A minibinder against tubulin-specific chaperone E

The surface this binder covered on tubulin-specific chaperone E, from Endopterygota, was a short helix, a connecting loop and the strand that follows, near the end of the target sequence. All structures and effects described here were computed, with each predicted complex judged at its interface, and none was measured.

The target sequence, possibly one domain of the protein: MVEDRKYEIPSRIECDGYRGTLKYVGTVGNTKGEWLGIDWDDSTRGKHNGTYEGVEYFQARHSTSGSFIRPGKAKFGISCPQAIKMRYGLIDDELAGIDKDEVSSLRKEINAPFLELVGFSKVNKKQSKFNELKIVWLREQCVSSAGEPQKLEELCPNLEELDLSRNLINSWKIVADICSQLHFLIRLNVR

The starting binder, 63 residues long: MERIIYAEVDDLVVELRLERREDDDETYYNLHVYEYDASEVSNLEDLSGEPIEERIIIMWIDN

Co-folded model of the target and the binder:
Amino acid sequence: MVEDRKYEIPSRIECDGYRGTLKYVGTVGNTKGEWLGIDWDDSTRGKHNGTYEGVEYFQARHSTSGSFIRPGKAKFGISCPQAIKMRYGLIDDELAGIDKDEVSSLRKEINAPFLELVGFSKVNKKQSKFNELKIVWLREQCVSSAGEPQKLEELCPNLEELDLSRNLINSWKIVADICSQLHFLIRLNVR
Amino acid sequence: MERIIYAEVDDLVVELRLERREDDDETYYNLHVYEYDASEVSNLEDLSGEPIEERIIIMWIDN
């Protein structure tokens, strides 16, 4: 199987609660294996400016905002449509075996209206009905973009509420893109 | 204070106006969204044409 490890530079990542921007992919000095060079939003997370042992691998914004991490440590930013498909398209045989009373109890325990709109078990359907979603909760899902043109609108045209709190959104262009695609949107959380 | 942001998205110019609101010790924004055909926009200072669409969205954002 061909490994699809094509990294997009720059791209947004998260690691252990810190957010940053990928600036380099490759080997570092005589070390083995692949490294990711990150320019951290919080410069206290970094160690240098992208130069290591006299070799410049990338340029960080600050003298200490850069560092290297192993690829397995990074959560990469994903598009809003991708996050919706992952969270609301997930079908699980374990959920299919759960009693309806147990599902009702879980909804009360979580006290989350978004969960009342979370998809169906796989047992009786082949594909989620994203076009019926009115409320989408994507808190802490590493969302960094609105995705390809028109794809969010094609996926969830009837969306009225969208929670993107604690994600990787750092641009008003992304907010504008989301709003221009979601014609029925009335509530947006980007805290 | 009203904050205005312009963004080019595909074939649109999107104008976002943020109107700060406070209710029951919670701060939020009315986000006014106006969309214009980018081919009909020659000057951001003179958006005298009619928007294709306009909406108000209740928005929460970090302080």
């Amino acid at each position: 199987m061909v490994e699809d490890r094509k990294y997009e530079i720059p791209s947004r990542i998260e690691c252990d609660g810190y957010r940053g921007t990928l600036k380099y992919v490759g080997t570092v000095g005589n070390t083995k294996g692949e490294w990711l060079g990150i320019d951290w939003d919080d410069s206290t997370r970094g160690k240098h400016n992208g130069t290591y042992e006299g070799v410049e691998y990338f340029q960080a914004r600050h003298s200490t905002s850069g560092s290297f991490i192993r690829p397995g440590k990074a959560k990469f930013g994903i598009s809003c449509p991708q996050a919706i498909k992952m969270r609301y398209g997930l079908i699980d045989d374990e959920l299919a075996g759960i009693d309806k009373d147990e599902v009702s109890s879980l909804r009360k325990e979580i006290n989350a209206p978004f969960l009342e709109l979370v998809g169906f078990s796989k047992v009786n359907k082949k594909q989620s009905k994203f076009n019926e979603l009115k409320i989408v909760w994507l808190r802490e899902q590493c969302v960094s973009s609105a995705g390809e043109p028109q794809k969010l609108e094609e996926l969830c045209p009837n969306l009225e509420e969208l929670d993107l709190s604690r994600n990787l959104i750092n641009s008003w262009k992304i907010v504008a893109d989301i709003c221009s695609q979601l014609h029925f949107l009335i509530r947006l959380n980007v805290r | 204070m009203e904050r205005i942001i312009y963004a080019e998205v595909d074939d649109l110019v999107v104008e976002l106006r943020l109107e700060r609101r406070e209710d029951d010790d919670e701060t939020y924004y009315n986000l006014h969204v106006y969309e214009y055909d980018a081919s009909e926009v020659s000057n951001l200072e003179d958006l005298s044409g009619e928007p294709i669409e306009e909406r108000i969205i209740i928005m929460w954002i970090d302080n």

The binder's fourth strand paired, backbone to backbone, with target Ile186, Leu188 and Val190. Its other strands lay against the target helix, around Trp172, Ala176 and Cys179. Below, residues numbered up to 63 are the binder's and higher numbers are the target's. Each round changed the best design so far, the template, and was compared with it.

Given Ala7Val + Trp60Tyr in round one, the variant was expected to bind better than the starting design. Ala7 had only grazed the target helix, whereas valine packed against Trp172, Lys173 and Ala176. Tyr60 kept the tryptophan's packing on Arg187, Asn189 and Arg191, and added a hydrogen bond to Arg187 and a backbone one to Arg191, although Met59 lost touch with Leu188 and Val190. Either change could have supplied the gain, and both went into the template.

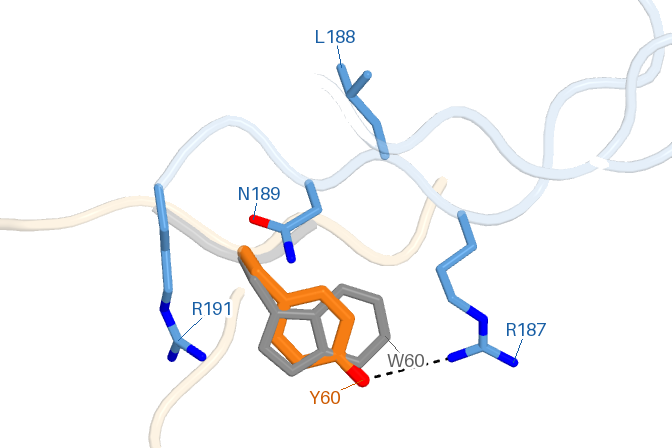
Trp60Tyr beside target Arg187, Leu188, Asn189 and Arg191, with the old side chain gray, the new one orange and target residues blue. The close-ups each come from a single predicted structure, whose polar contacts are dashed; the description keeps to bonds found in a majority of the models.

In round two, Met1Glu + Arg3Glu appeared to have little effect on predicted binding, and the template stood. Met1 had no lasting contact, Arg3 only brushed target Trp172, and neither glutamate engaged the target. Tyr60 lost its backbone bond to Arg191 at no evident cost. This end of the binder was probably too peripheral for its charge to matter.

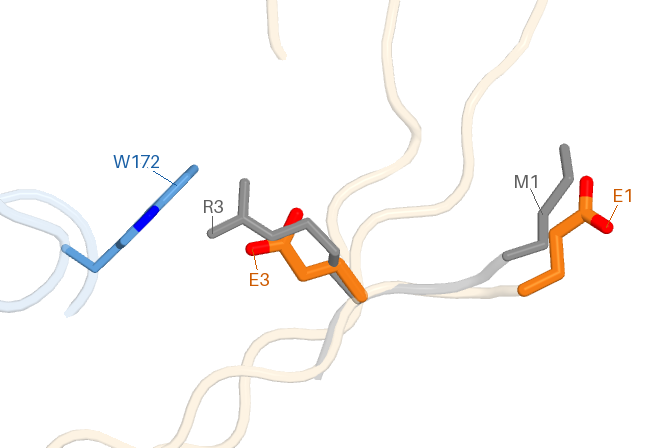
Arg3Glu and Met1Glu, shown with target Trp172.

Val9Tyr + Tyr60Trp, in round three, seemed to hurt modelled binding and was dropped. Val9 had sat on target Ala176 and Asp177, but the larger tyrosine lay against Pro149 instead. Val7 came off Trp172 and Ala176, Asp10 came off Pro149, and Trp60 lacked the hydrogen bond to Arg187. New packing by Ile4 and Met59 apparently did not compensate.

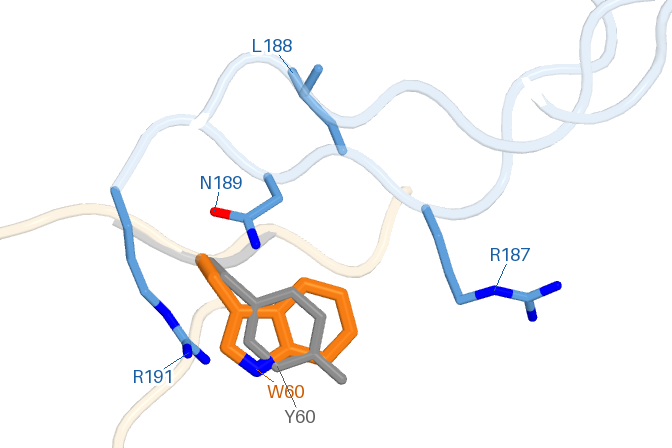
Tyr60Trp with target Arg187, Leu188, Asn189 and Arg191.

In round four, Glu26Pro + Met59Val sharply reduced predicted binding, leaving the template as it was. Proline removed the salt bridge from Glu26 to target Arg191, and the backbone bonds from Thr27 and Tyr60 to that arginine also went. Proline has no amide hydrogen and may have distorted its strand. Meanwhile the short Val59 no longer reached Trp172, as methionine had, and barely met Leu188 and Val190.

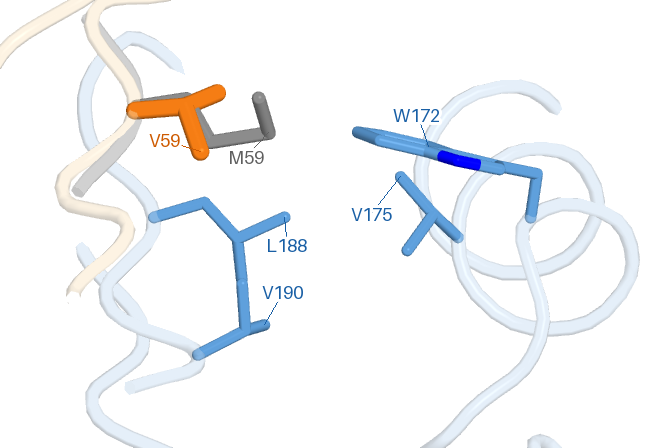
Met59Val among target Trp172, Val175, Leu188 and Val190.

With Arg55Asn + Ile57Asp, the round five variant was expected to fall far short of the template and was discarded. Arg55 had hydrogen-bonded to the backbone of target Cys179 and rested on His183, while Ile57 had packed on Cys179, Leu185, Ile186 and Arg187. The variant had no reliable placement, so there were no new contacts to read. Asparagine may have been too short, and a carboxylate would be costly to bury in that largely nonpolar patch.

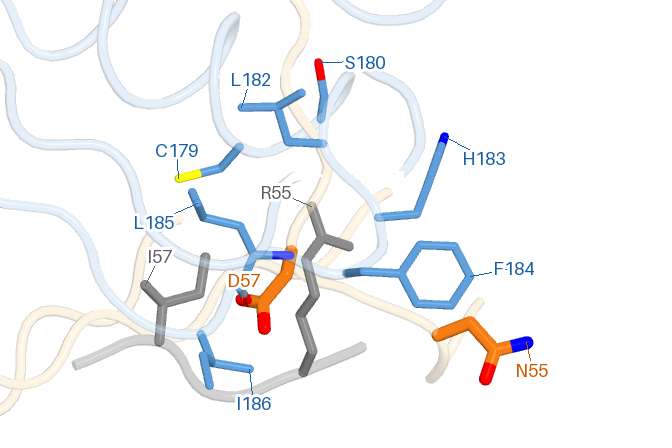
Ile57Asp and Arg55Asn laid onto the template's pose, near target Cys179, His183, Leu185 and Ile186.

Leu31Phe + Met59Trp, in round six, appeared to impair predicted binding severely and was not kept. Leu31 had lightly touched target Val175 and Cys179, and Met59 had packed on Trp172. Again the binder could not be placed with confidence. Enlarging both side chains at once may have overfilled the space against the helix.

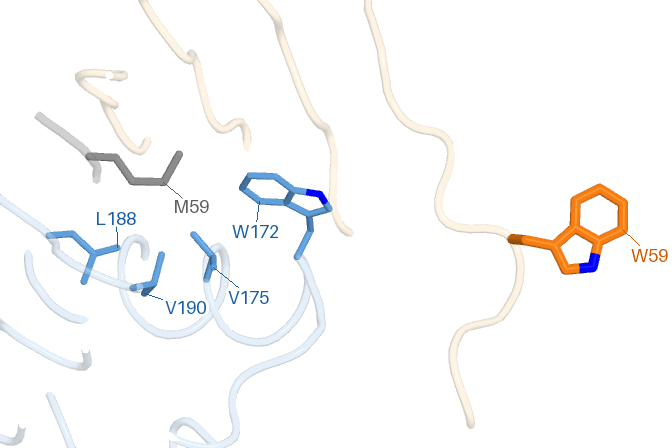
Met59Trp laid onto the template's pose, with target Trp172, Val175, Leu188 and Val190.

In round seven, Val9Ile + Tyr60Trp seemed hardly to matter for modelled binding, so the template stayed. Ile9 held target Asp177 but not Ala176, and Trp60 again kept the packing without the hydrogen bond to Arg187. Met59 regained Leu188 and Val190, while Val7 lost Trp172 and Asp10 lost Pro149. Round three had differed only in having tyrosine at position 9, which points to that ring as the trouble there.

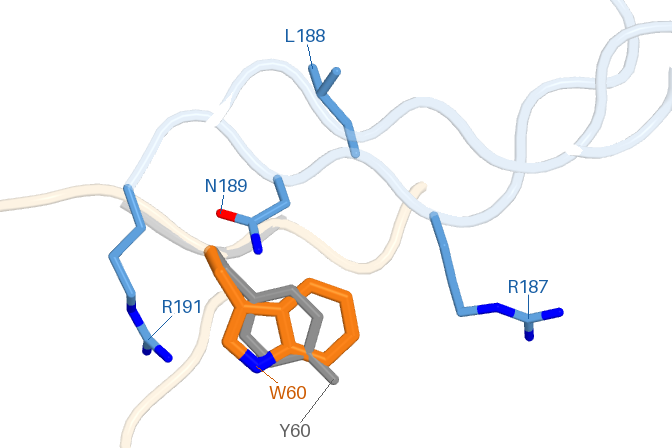
Tyr60Trp against target Arg187, Leu188, Asn189 and Arg191.

Round eight brought Leu12Trp + Leu16Phe, which left predicted binding about level and was not adopted. Leu12 had skimmed target Ser180, and tryptophan found no stable partner. Phe16 extended leucine's contact with Ala176 to Trp172, Val175 and Cys179, and Leu31 and Met59 also gained helix contacts. But Val9 lost Asp177, Asp10 lost Pro149 and Val33 lost Cys179, so the gains and losses may simply have cancelled.

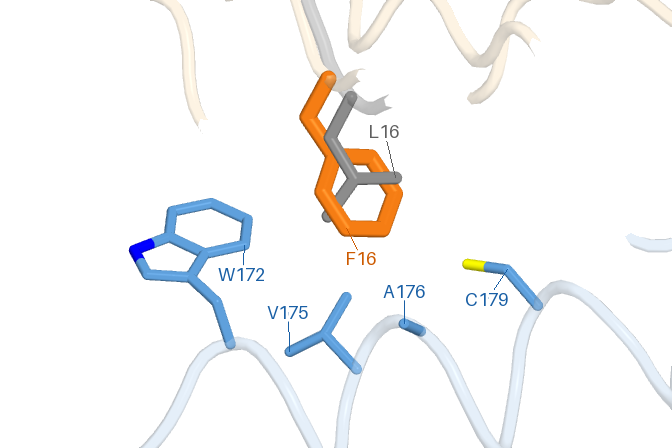
Leu16Phe with target Trp172, Val175, Ala176 and Cys179.

Given Ile57Arg + Ile58Val in round nine, the variant was expected to bind far worse than the template and was set aside. No dependable pose emerged. Ile58 had bonded to target Ile186 and Leu188 through its backbone, which valine should also manage. The likelier cause was the long, charged arginine replacing Ile57 on the patch around Cys179 and Leu185, though the two changes were not separated.

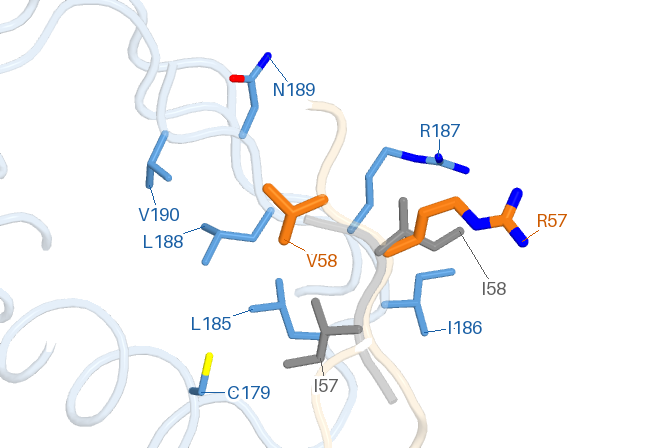
Ile57Arg and Ile58Val laid onto the template's pose, with target Cys179 and the stretch from Leu185 to Val190.

In round ten, Ile5Tyr + Ile61Gln appeared to weaken predicted binding greatly and was rejected. Tyr5 still packed on target Trp172 and added a hydrogen bond to it, but the polar Gln61 gave up isoleucine's hold on Trp172 and Val190. The binder shifted, losing the contacts of Val7 with Trp172, Asp10 with Pro149 and Thr27 with Arg191. Ile61 may have been a nonpolar anchor for that end of the interface.

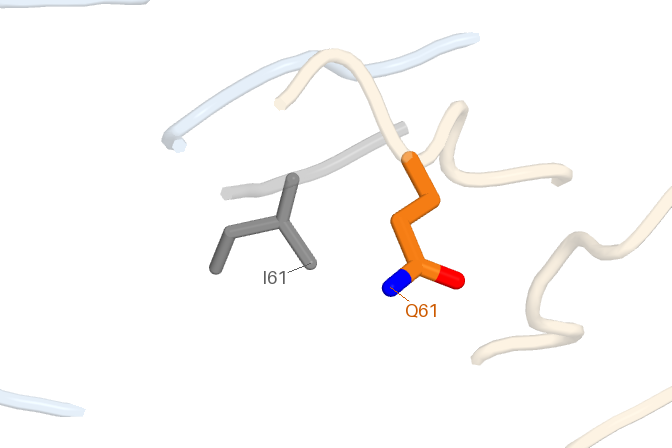
Ile61Gln, with the old binder laid onto the new pose and no target residue close enough to draw.

Ile57Val + Asp62Ser, in round eleven, seemed to hurt modelled binding, and the template was retained. Valine, one methyl group smaller, kept target Leu185 and Arg187 but lost Cys179 and Ile186. Ser62 only grazed Val190 and Arg191, where aspartate had formed a salt bridge with Arg191. Either loss could explain the decline, despite renewed packing of Met59 on Leu188.

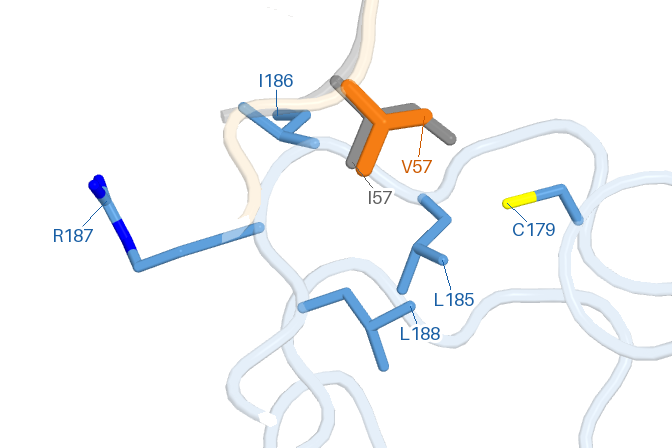
Ile57Val with target Cys179, Leu185, Ile186, Arg187 and Leu188.

In round twelve, Glu35Asn + Ile58Gln cut predicted binding steeply and went no further. Glu35 had rested on target Ser180 and Ile58 had supplied backbone pairing, but the variant had no trustworthy pose. Those contacts do not explain so large a loss.

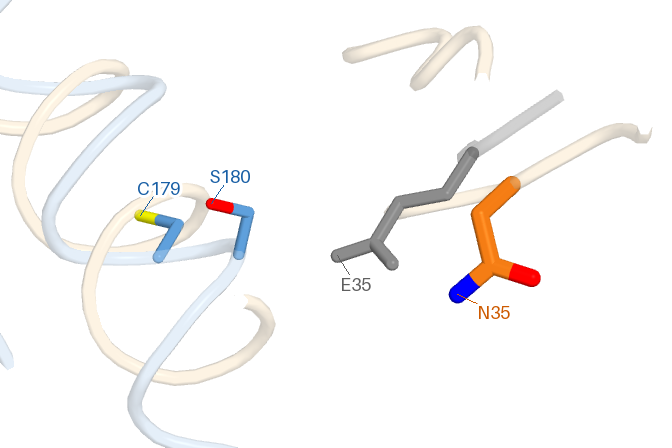
Glu35Asn laid onto the template's pose, with target Cys179 and Ser180.

With Glu53Arg + Tyr60Ile, the round thirteen variant was expected to trail the template by a wide margin and was dropped. Arg53 still touched target His183 but lost glutamate's hydrogen bond to it. Ile60 kept its backbone bonds to Leu188 and Val190 and its packing on Asn189, yet lost Arg187 and Arg191 altogether. Thr27 also let go of Arg191, and Ile61 of Val190. Tyrosine and tryptophan had both spanned the arginines, suggesting that a broad ring suited this site.

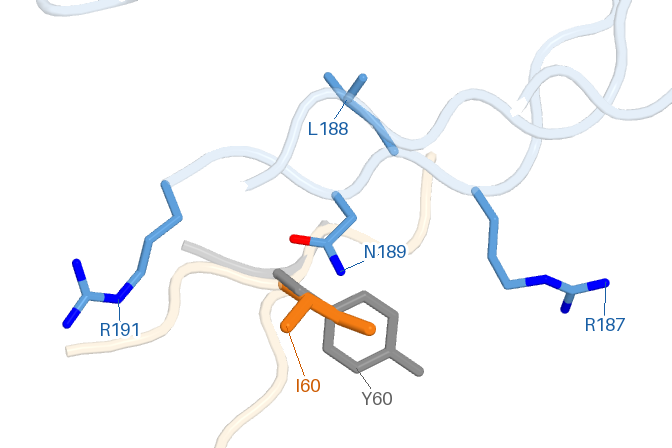
Tyr60Ile with target Arg187, Leu188, Asn189 and Arg191.

Ile5Phe + Arg55Glu, in round fourteen, appeared to damage predicted binding badly and was not carried forward. Ile5 had packed on target Trp172, and the variant could not be positioned reliably. Glutamate cannot donate arginine's hydrogen bond to the backbone of Cys179 and might be repelled by the carbonyls at the helix end, though the bulkier Phe5 could also have contributed.

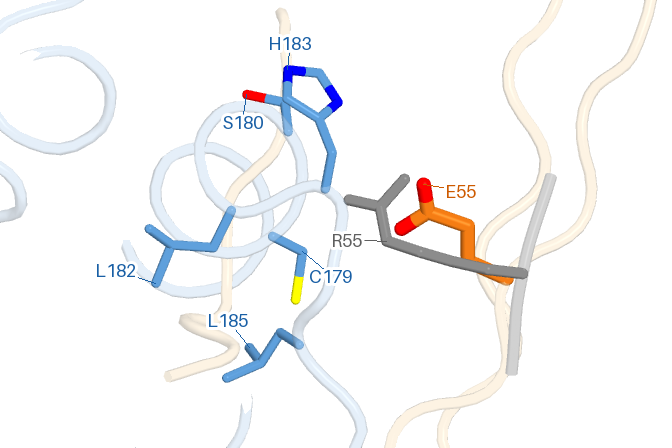
Arg55Glu laid onto the template's pose, with target Cys179, Ser180, Leu182, His183 and Leu185.

In round fifteen, Ile58Arg + Met59Phe seemed to help modelled binding, and the variant became the template. Met59 had packed only on target Trp172, whereas phenylalanine also reached Val175, Leu188 and Val190, bridging helix and strand. Arg58 preserved the backbone pairing with Ile186 and Leu188 and packed against Arg187 despite their like charges. Better filling by Phe59 is a plausible explanation, but neither change was tested alone.

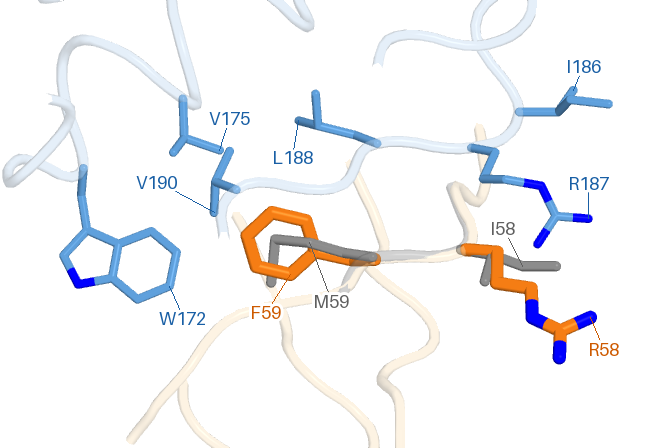
Met59Phe and Ile58Arg with target Trp172, Val175, Ile186, Arg187, Leu188 and Val190.

That variant was the best of the run. It carried Ala7Val + Ile58Arg + Met59Phe + Trp60Tyr and was predicted to bind far better than the starting design, with a confidently modelled interface.

The final sequence: MERIIYVEVDDLVVELRLERREDDDETYYNLHVYEYDASEVSNLEDLSGEPIEERIIRFYIDN

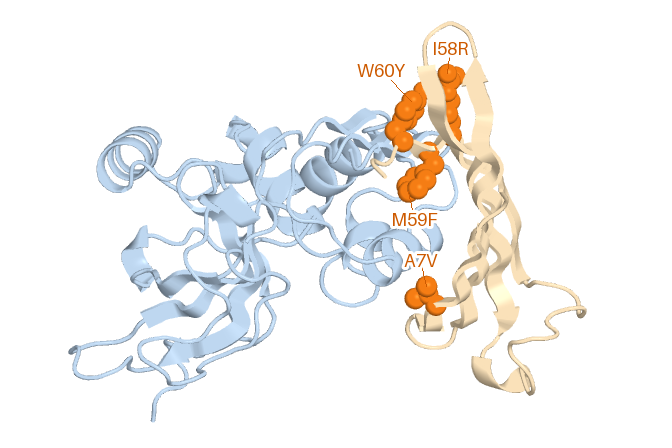
The whole final complex, target pale blue and binder pale orange, with side chains that differ from the start as orange spheres.

Since changes always came in pairs, most preferences at single positions are inferences. The predictions favored a binder strand paired with the target through the backbones of positions 58 and 60, with nonpolar side chains facing the helix: isoleucine at 57 by Cys179 and Leu185, phenylalanine at 59 between Trp172 and Leu188, and isoleucine at 61 by Trp172 and Val190. Position 60 suited tyrosine or tryptophan across Arg187 and Arg191. Compact aliphatic residues at 5, 7 and 9 covered the helix, while Glu53 at His183, Arg55 at the Cys179 backbone and Asp62 at Arg191 supplied the polar edges.

The predictions disfavored tyrosine at 9 and, less certainly, charge or a smaller side chain at 57, valine or tryptophan at 59, a non-aromatic residue at 60, a polar one at 61, proline at 26 and the loss of those polar edge contacts.